# Substitutions in an antibody Fv against ribosomal protein bS16

The target is bacterial small ribosomal subunit protein bS16: MSVKIRLARRGKKNAPFYHIVVSDERQPRDSSFVELVGTYDVSSKEKRVVADKERIAYWLSKGAKPTETVSKLIKNI

The starting Fv, with its heavy chain (HC) and light chain (LC) each numbered sequentially, is: VH: QVQLQQSDAELVKPGASVKISCKASGYDFTMGLMHWVKQKPEQGLEWIGYIYPYVGETKYNEKFKGKATLTADKSSSTAYMQLNSLTSEDSAVYFCKMQPKQYWGQGTTLTVSS VL: DIVMTQSQKFMSTSLGNRVSVTCKASQNVVYALAWFQQKPGQSPKTLIYSADSRHSGVPDRFTGSGSGTDFTLTINNVQSEDLAEYFCQQSRSAPYTFGGGTKLEIK

Predicted complex (target, then binder):
Amino acid sequence: MSVKIRLARRGKKNAPFYHIVVSDERQPRDSSFVELVGTYDVSSKEKRVVADKERIAYWLSKGAKPTETVSKLIKNI
Amino acid sequence: QVQLQQSDAELVKPGASVKISCKASGYDFTMGLMHWVKQKPEQGLEWIGYIYPYVGETKYNEKFKGKATLTADKSSSTAYMQLNSLTSEDSAVYFCKMQPKQYWGQGTTLTVSS
Amino acid sequence: DIVMTQSQKFMSTSLGNRVSVTCKASQNVVYALAWFQQKPGQSPKTLIYSADSRHSGVPDRFTGSGSGTDFTLTINNVQSEDLAEYFCQQSRSAPYTFGGGTKLEIK
């Protein structure tokens, strides 16, 4: 099973907020995901990233592929 | 640790509405999705929907659209489910469940009786 | 809707034994599968999430395995407190459906 670590948009049009999720490599139709592992609040002054490092490490060890954006976000935590 | 405390059991008449609460503590509200689940004796478990309390985003099981309305109050870390136009089929135990940490509330028994 | 099937409604075993509870999805759910334990009159407790990840405080005699459509919860060294109903739930595609449950008894 191929999985990726990606952003899932949760915020409003003018107040973007994202969940960091593990999902299958093809998202067939919608926002379904395997596991929620973090958040990225673009709308906050500090652009806060909160991540469960242990869960992310687990999924990386199983071969999950982070998107380019997620790779940059988790590198700084 | 994460705790989900639900409101007390309700006994209501058909046609009424009820609002069940689920207060969360011990977690960062920015991380969570709050799910609601219905359990009737002998009929198993049904997923009702979720709310993302931080921004109010919801997703519903089509079976419960029009029956259930999910809301949240960030300042009190409390999620709510309102059930409308109650019938005896709505008598059940209702649970909240938080994701990611996947803790369950203790359940709220709803009895709809004439 | 994805149908979750737990083919054994009842299972019987003895203390110390190993039992396996199965859950089959009608469609590929990848790893989006959780196992819950529920004792009479209590709320469910999460045992396993993401197919194989043990929840905090759950004894290591509980293990989850499988991916895609076939999933197994294995209980090693069954204890008296393991008498409960066990059910699965998929979270791959809404509505997030549950299996029908498996009641574990001790002979």

All structures and effects on binding described here are computed predictions, not measurements.

## The heavy-chain loops, CDR-L2 and CDR-L3

For the mutant HC P100D/LC S50I, predicted affinity is sharply down. In the starting sequence, HC Pro100 rests against target Leu36, while LC Ser50 hydrogen-bonds to target Glu35 and touches Trp59. Aspartate brings charge to a nonpolar contact, and isoleucine has no hydroxyl to donate a hydrogen bond. Either could be costly, but the mutant cannot be placed reliably on the target.

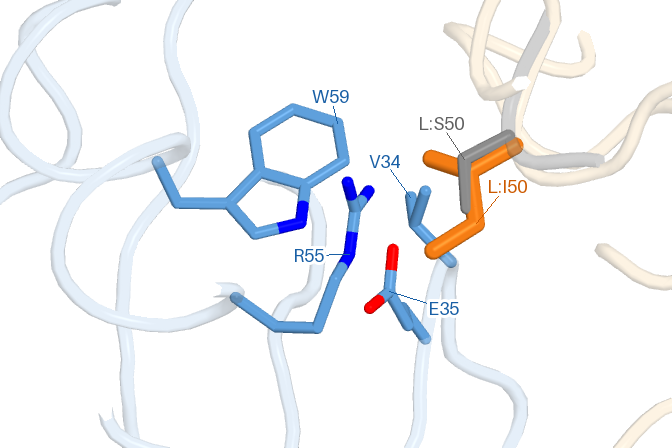
LC S50I laid onto the earlier pose near target Glu35, Arg55 and Trp59, with the old side chain gray, the new one orange and target residues blue. In every panel, a dashed line is a polar contact in that particular model; some don't hold up in repeat predictions, and the text doesn't count them.

HC Y50H/Y54R is classed as affinity-enhancing in the prediction. HC Tyr50 only grazed target Arg10, and histidine makes no lasting contact. HC Arg54 keeps the tyrosine's contact with target Phe17 and adds a salt bridge to Asp41, a plausible source of the gain, although neither substitution is tested alone. HC Tyr52 also gains a hydrogen bond to target Arg10. This mutant becomes the parent sequence, the basis for the next comparison.

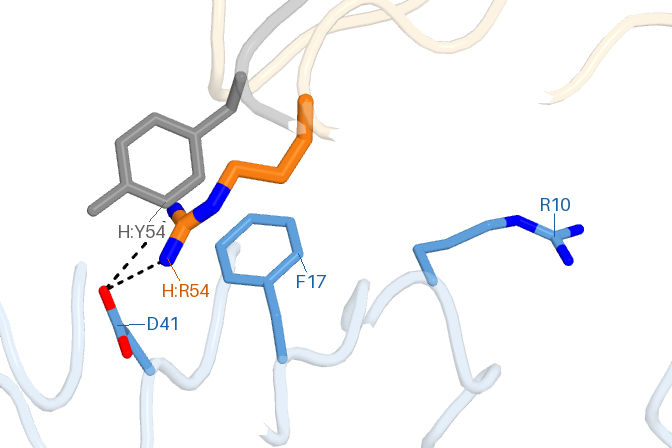
HC Y54R with target Arg10, Phe17 and Asp41.

HC M31R/LC R92M seems, as modelled, to help binding. HC Met31 lay against target Thr39, Lys47 and Val50. Arginine keeps its backbone hydrogen bond to target His19, reaches Phe17, and adds hydrogen bonds to Thr39 and the Lys47 backbone, which suit a long, polar side chain. LC Met92 gives up a salt bridge to target Asp24 but touches Gln27 and retains the backbone bond to Ser32. Both substitutions pass into the parent sequence.

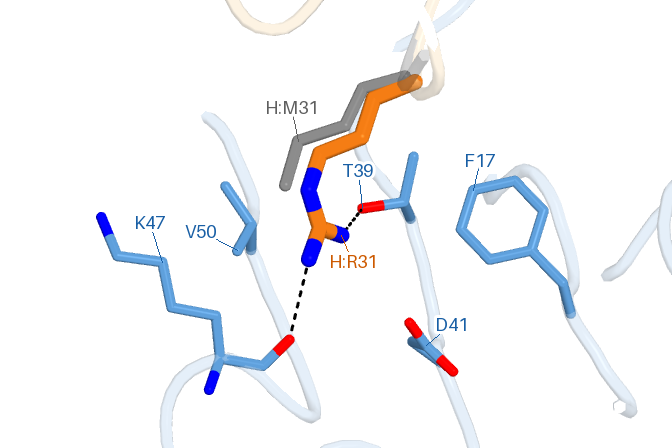
HC M31R with target Phe17, Thr39, Lys47 and Val50.

## CDR-L1 and the heavy-chain contacts

With LC N28P/Y31I, computed affinity falls steeply. LC Tyr31 spans target Met1, Val3, Trp59 and Lys62. The shorter isoleucine keeps Met1 and Trp59 and reaches Val34, but loses Val3 and Lys62. LC Pro28 lacks the asparagine's contact with target Met1, and the salt bridge from LC Asp52 to target Lys62 also disappears. A broad aromatic ring may cover this patch better than a branched side chain.

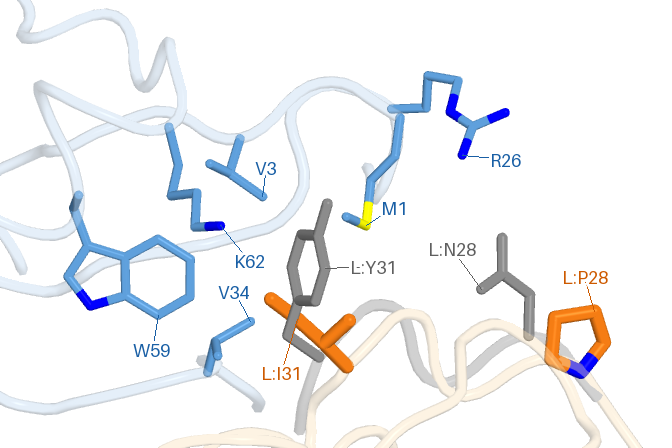
LC N28P/Y31I with target Met1, Val3, Trp59 and Lys62.

The prediction places HC R54K/P100G among the strongly affinity-reducing mutants. HC Lys54 reproduces the arginine's contacts with target Phe17 and Asp41, whereas HC Gly100 no longer reaches target Leu36. Suspicion therefore falls on the glycine, which removes a nonpolar side chain and may loosen CDR-H3.

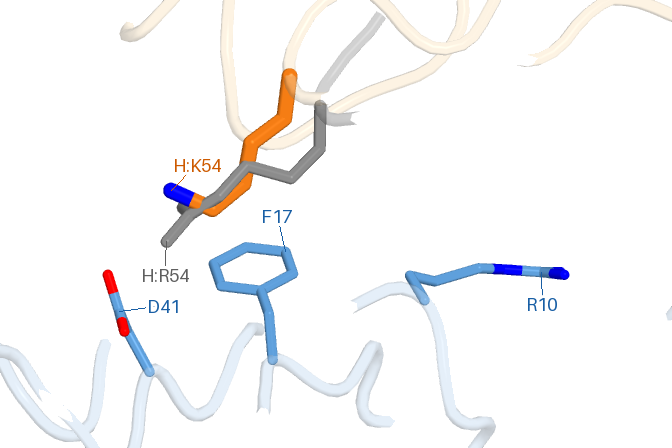
HC R54K with target Arg10, Phe17 and Asp41.

HC R31Y/LC S50W is expected to hurt binding badly. Tyrosine is unlikely to reproduce the hydrogen bonds from HC Arg31 to target Thr39 and the Lys47 backbone, and tryptophan is far larger than the LC serine beside target Glu35 and Trp59. No dependable complex emerges, so these remain chemical inferences.

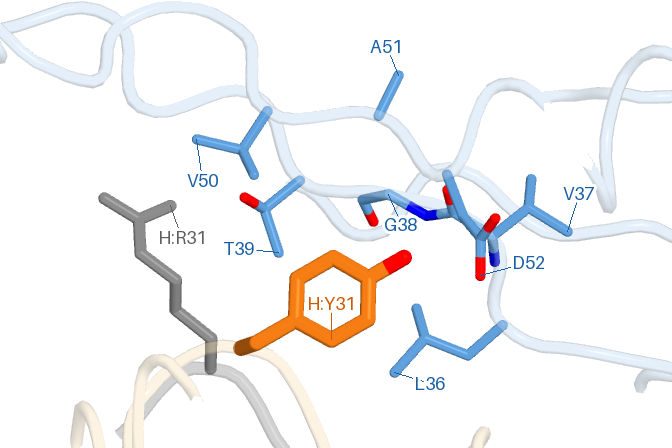
HC R31Y with target residues including Leu36, Thr39 and Val50.

Predicted affinity is down for HC R54Y/P100H. Restoring HC Tyr54 preserves the contact with target Phe17 but removes the salt bridge to Asp41. HC His100 only brushes target Leu36 and Asp52, a looser fit than proline makes with the leucine. The salt bridge between HC Glu57 and target Arg10 is lost as well.

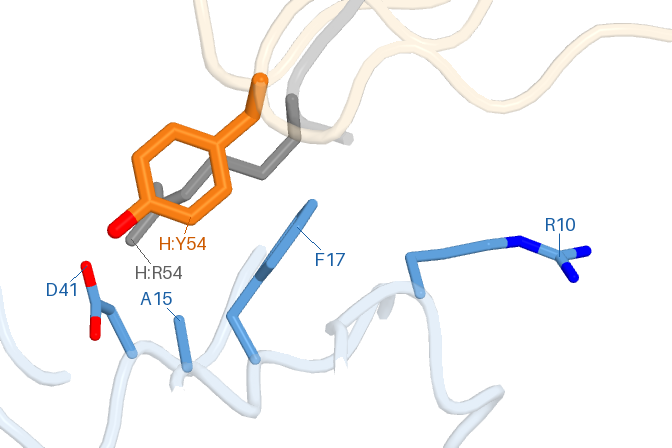
HC R54Y with target Arg10, Phe17 and Asp41.

## CDR-H2, CDR-H3 and the surface around target Arg55

HC V55A/K101V is classed as roughly affinity-neutral by prediction. HC Ala55 still meets target Gly11 and Lys12, though it falls short of Arg10, which valine reached. HC Val101 loses the lysine's salt bridge to target Asp52 and its contact with Arg55. These interactions appear dispensable, unless the substitutions offset each other. The parent sequence is kept.

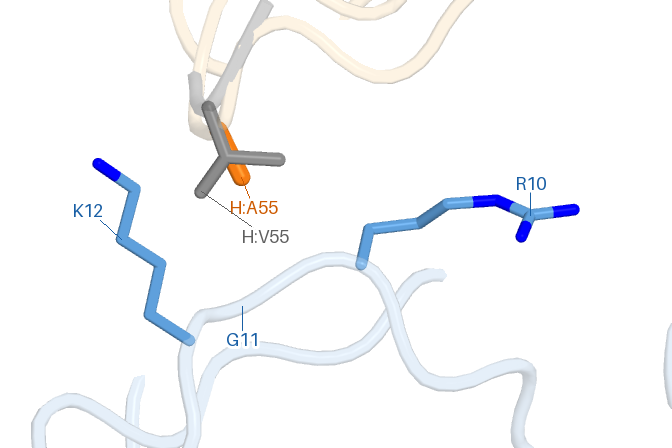
HC V55A with target Arg10, Gly11 and Lys12.

HC P100H/LC S50T looks very damaging to modelled binding. HC His100 makes no sustained contact with the target. LC Thr50 still touches target Glu35 and Trp59, but hydrogen-bonds to Arg55 instead of Glu35. Farther away, HC Arg31 loses its bonds to target Thr39 and the Lys47 backbone. The histidine mutant carrying HC Tyr54 fared less badly, which hints that even an added methyl group at LC position 50 has a cost.

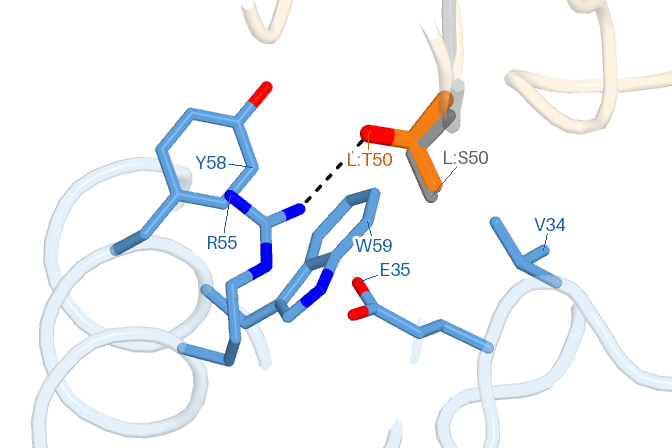
LC S50T with target Glu35, Arg55 and Trp59.

For HC R31I/R54Y, computed affinity drops. HC Ile31 sits against target Thr39 and Val50 but makes none of the arginine's hydrogen bonds. HC Tyr54 stays on target Phe17 and offers Asp41 a hydrogen bond in place of a salt bridge. Since nonpolar contact persists at both sites, the result suggests that the arginines' polar interactions matter.

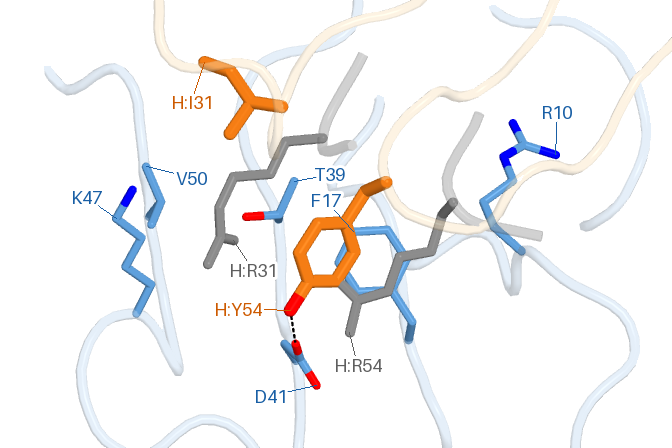
HC R31I/R54Y with target Phe17, Thr39, Asp41 and Val50.

HC P100A/LC D52R ranks as severely affinity-reducing in the prediction. In the parent sequence, LC Asp52 hydrogen-bonds to target Tyr58 and pairs with Lys62, so arginine would replace attraction with repulsion. HC Ala100 offers target Leu36 less surface than proline does. The mutant's position on the target is too uncertain to confirm either explanation.

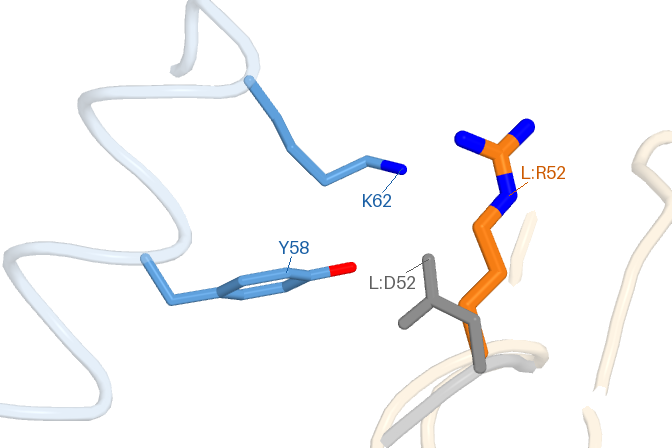
LC D52R laid onto the earlier pose beside target Tyr58 and Lys62.

HC P100V/LC Y49R seems to weaken predicted binding greatly. LC Tyr49, a framework residue, lies against target Glu35 and Arg55 and hydrogen-bonds to the latter. Arginine loses that bond and brings its own positive charge close to Arg55, which is probably unfavorable. HC Val100 does retain target Leu36, but HC Leu33 leaves target Phe33, so the heavy chain may share the blame.

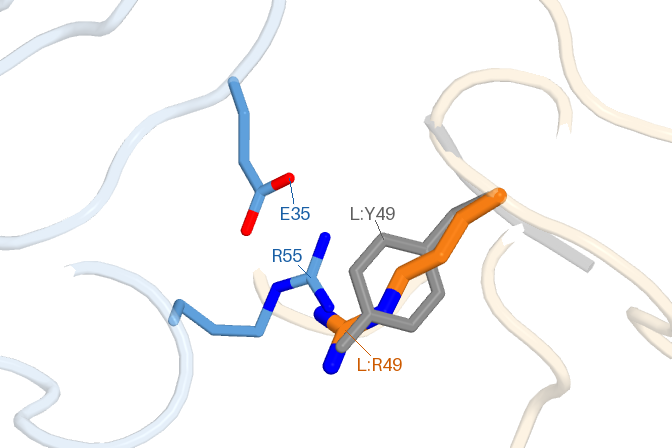
LC Y49R with target Glu35 and Arg55.

## The light-chain face from target Met1 to Lys62

With LC Y31E/A32W, expected affinity is far lower. Glutamate puts a charge where LC Tyr31 covered target Met1, Val3 and Trp59, and the nearby Lys62 evidently offers no rescue. Tryptophan may crowd the site where the small LC Ala32 meets target Val34. No trustworthy arrangement of the complex is found.

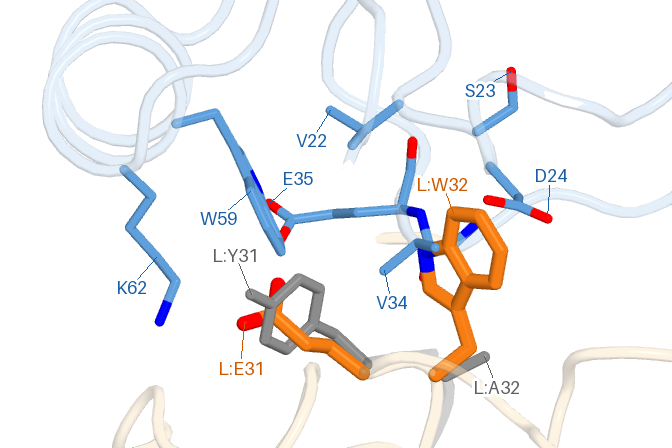
LC Y31E/A32W laid onto the earlier pose near target Asp24, Val34, Trp59 and Lys62.

LC S50W/D52N is predicted to be heavily affinity-reducing. Asparagine can still form hydrogen bonds but lacks the charge that pairs LC Asp52 with target Lys62. Tryptophan again replaces the serine that bonds to target Glu35. Both mutants carrying LC Trp50 lack a well-defined binding mode, consistent with too little room there.

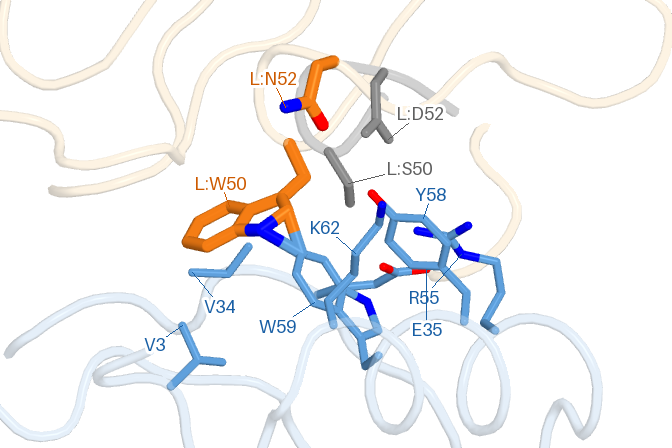
LC S50W/D52N with target Glu35, Tyr58, Trp59 and Lys62.

HC P100L/LC D52P appears to hurt computed binding severely. LC Pro52 merely skims target Tyr58, with neither the aspartate's hydrogen bond nor its salt bridge to Lys62. HC Leu100 maintains contact with target Leu36, yet, as with valine, HC Leu33 loses target Phe33. Proline at HC position 100 may therefore supply loop shape as well as nonpolar surface.

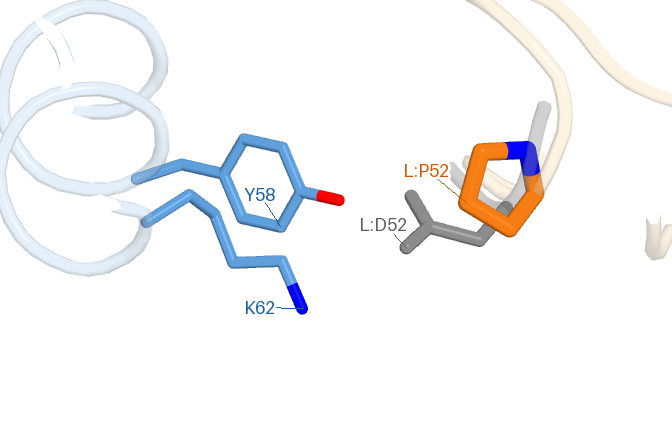
LC D52P with target Tyr58 and Lys62.

Modelled affinity is markedly down for HC R54G/LC Y31R. HC Gly54 abandons target Phe17 and Asp41, and neighboring HC Val55 and Glu57 also lose contacts. LC Arg31 retains only target Trp59 from the tyrosine's patch and sits near the like charge of Lys62. Either disruption could account for the decline.

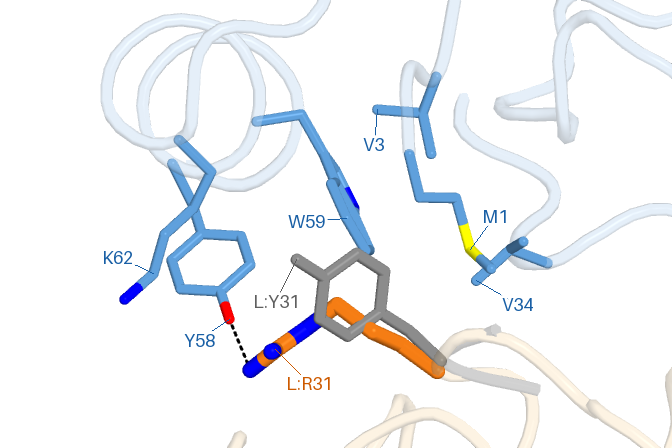
LC Y31R with target Met1, Val3, Trp59 and Lys62.

LC N28F/Y96L falls in the affinity-reducing class by prediction. LC Phe28 keeps the asparagine's contact with target Met1 and extends to Arg26. However, LC Leu96 cannot make the tyrosine's hydrogen bond to target Ser32, and the backbone bond from LC Met92 to that serine goes too. The added surface apparently does not repay the lost polar contacts.

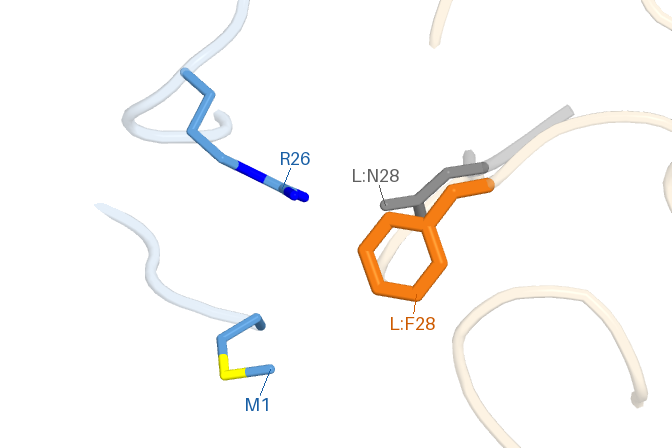
LC N28F with target Met1 and Arg26.

LC A32S/S53D is expected to harm binding considerably. Serine adds a hydroxyl where LC Ala32 meets the nonpolar target Val34. Aspartate might seem a good replacement for LC Ser53, which hydrogen-bonds to target Arg55, but target Glu35 also lies in this region and could repel it. The complex is not modelled with confidence, leaving the cause open.

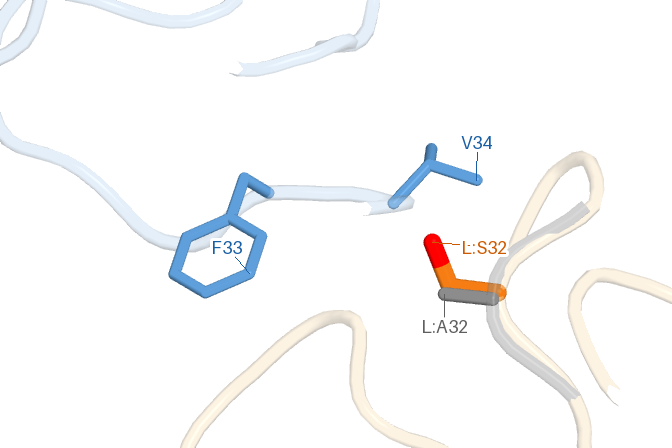
LC A32S laid onto the earlier pose beside target Phe33 and Val34.

## What the bS16 surface favors

The best design carries HC M31R/Y50H/Y54R and LC R92M. It has a confidently modelled interface and is predicted to bind far better than the starting Fv.

Its sequence is: VH: QVQLQQSDAELVKPGASVKISCKASGYDFTRGLMHWVKQKPEQGLEWIGHIYPRVGETKYNEKFKGKATLTADKSSSTAYMQLNSLTSEDSAVYFCKMQPKQYWGQGTTLTVSS VL: DIVMTQSQKFMSTSLGNRVSVTCKASQNVVYALAWFQQKPGQSPKTLIYSADSRHSGVPDRFTGSGSGTDFTLTINNVQSEDLAEYFCQQSMSAPYTFGGGTKLEIK

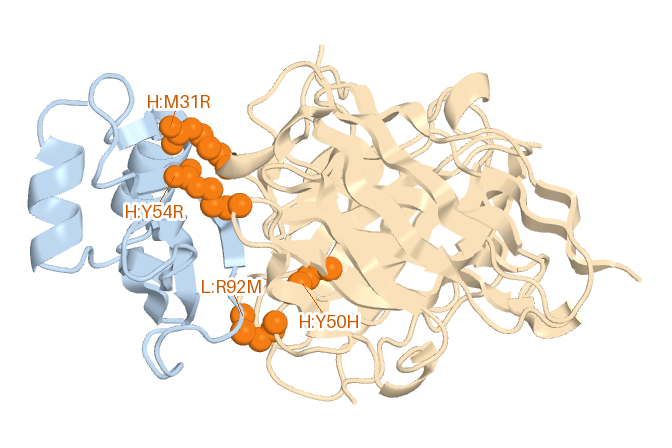
The final complex, with the target pale blue, the Fv pale orange and side chains that differ from the start as orange spheres.

On the heavy chain, the predictions favor long, positively charged side chains on either side of target Phe17. HC Arg31 hydrogen-bonds to target Thr39 and the Lys47 backbone, and HC Arg54 pairs with target Asp41. HC Tyr52 and Glu57 engage target Arg10, while HC Pro100 rests on target Leu36. Every mutant replacing that proline fares worse, though each carries a second substitution. HC positions 55 and 101 appear more tolerant.

On the light chain, they favor aromatic Tyr31 across target Met1, Val3, Trp59 and Lys62, and small, nonpolar Ala32 against target Val34. LC Tyr49, Ser50 and Ser53 supply uncharged hydroxyl groups to target Glu35 and Arg55. LC Asp52 provides the negative partner for target Lys62, and LC Tyr96 and the Met92 backbone hold target Ser32.

Because the substitutions come in pairs, these individual preferences remain inferences. Taken together, the predictions argue against added bulk at LC positions 32 and 50, positive charge facing target Arg55 or Lys62, and trading hydrogen bonds or the HC position 100 proline for nonpolar contact alone.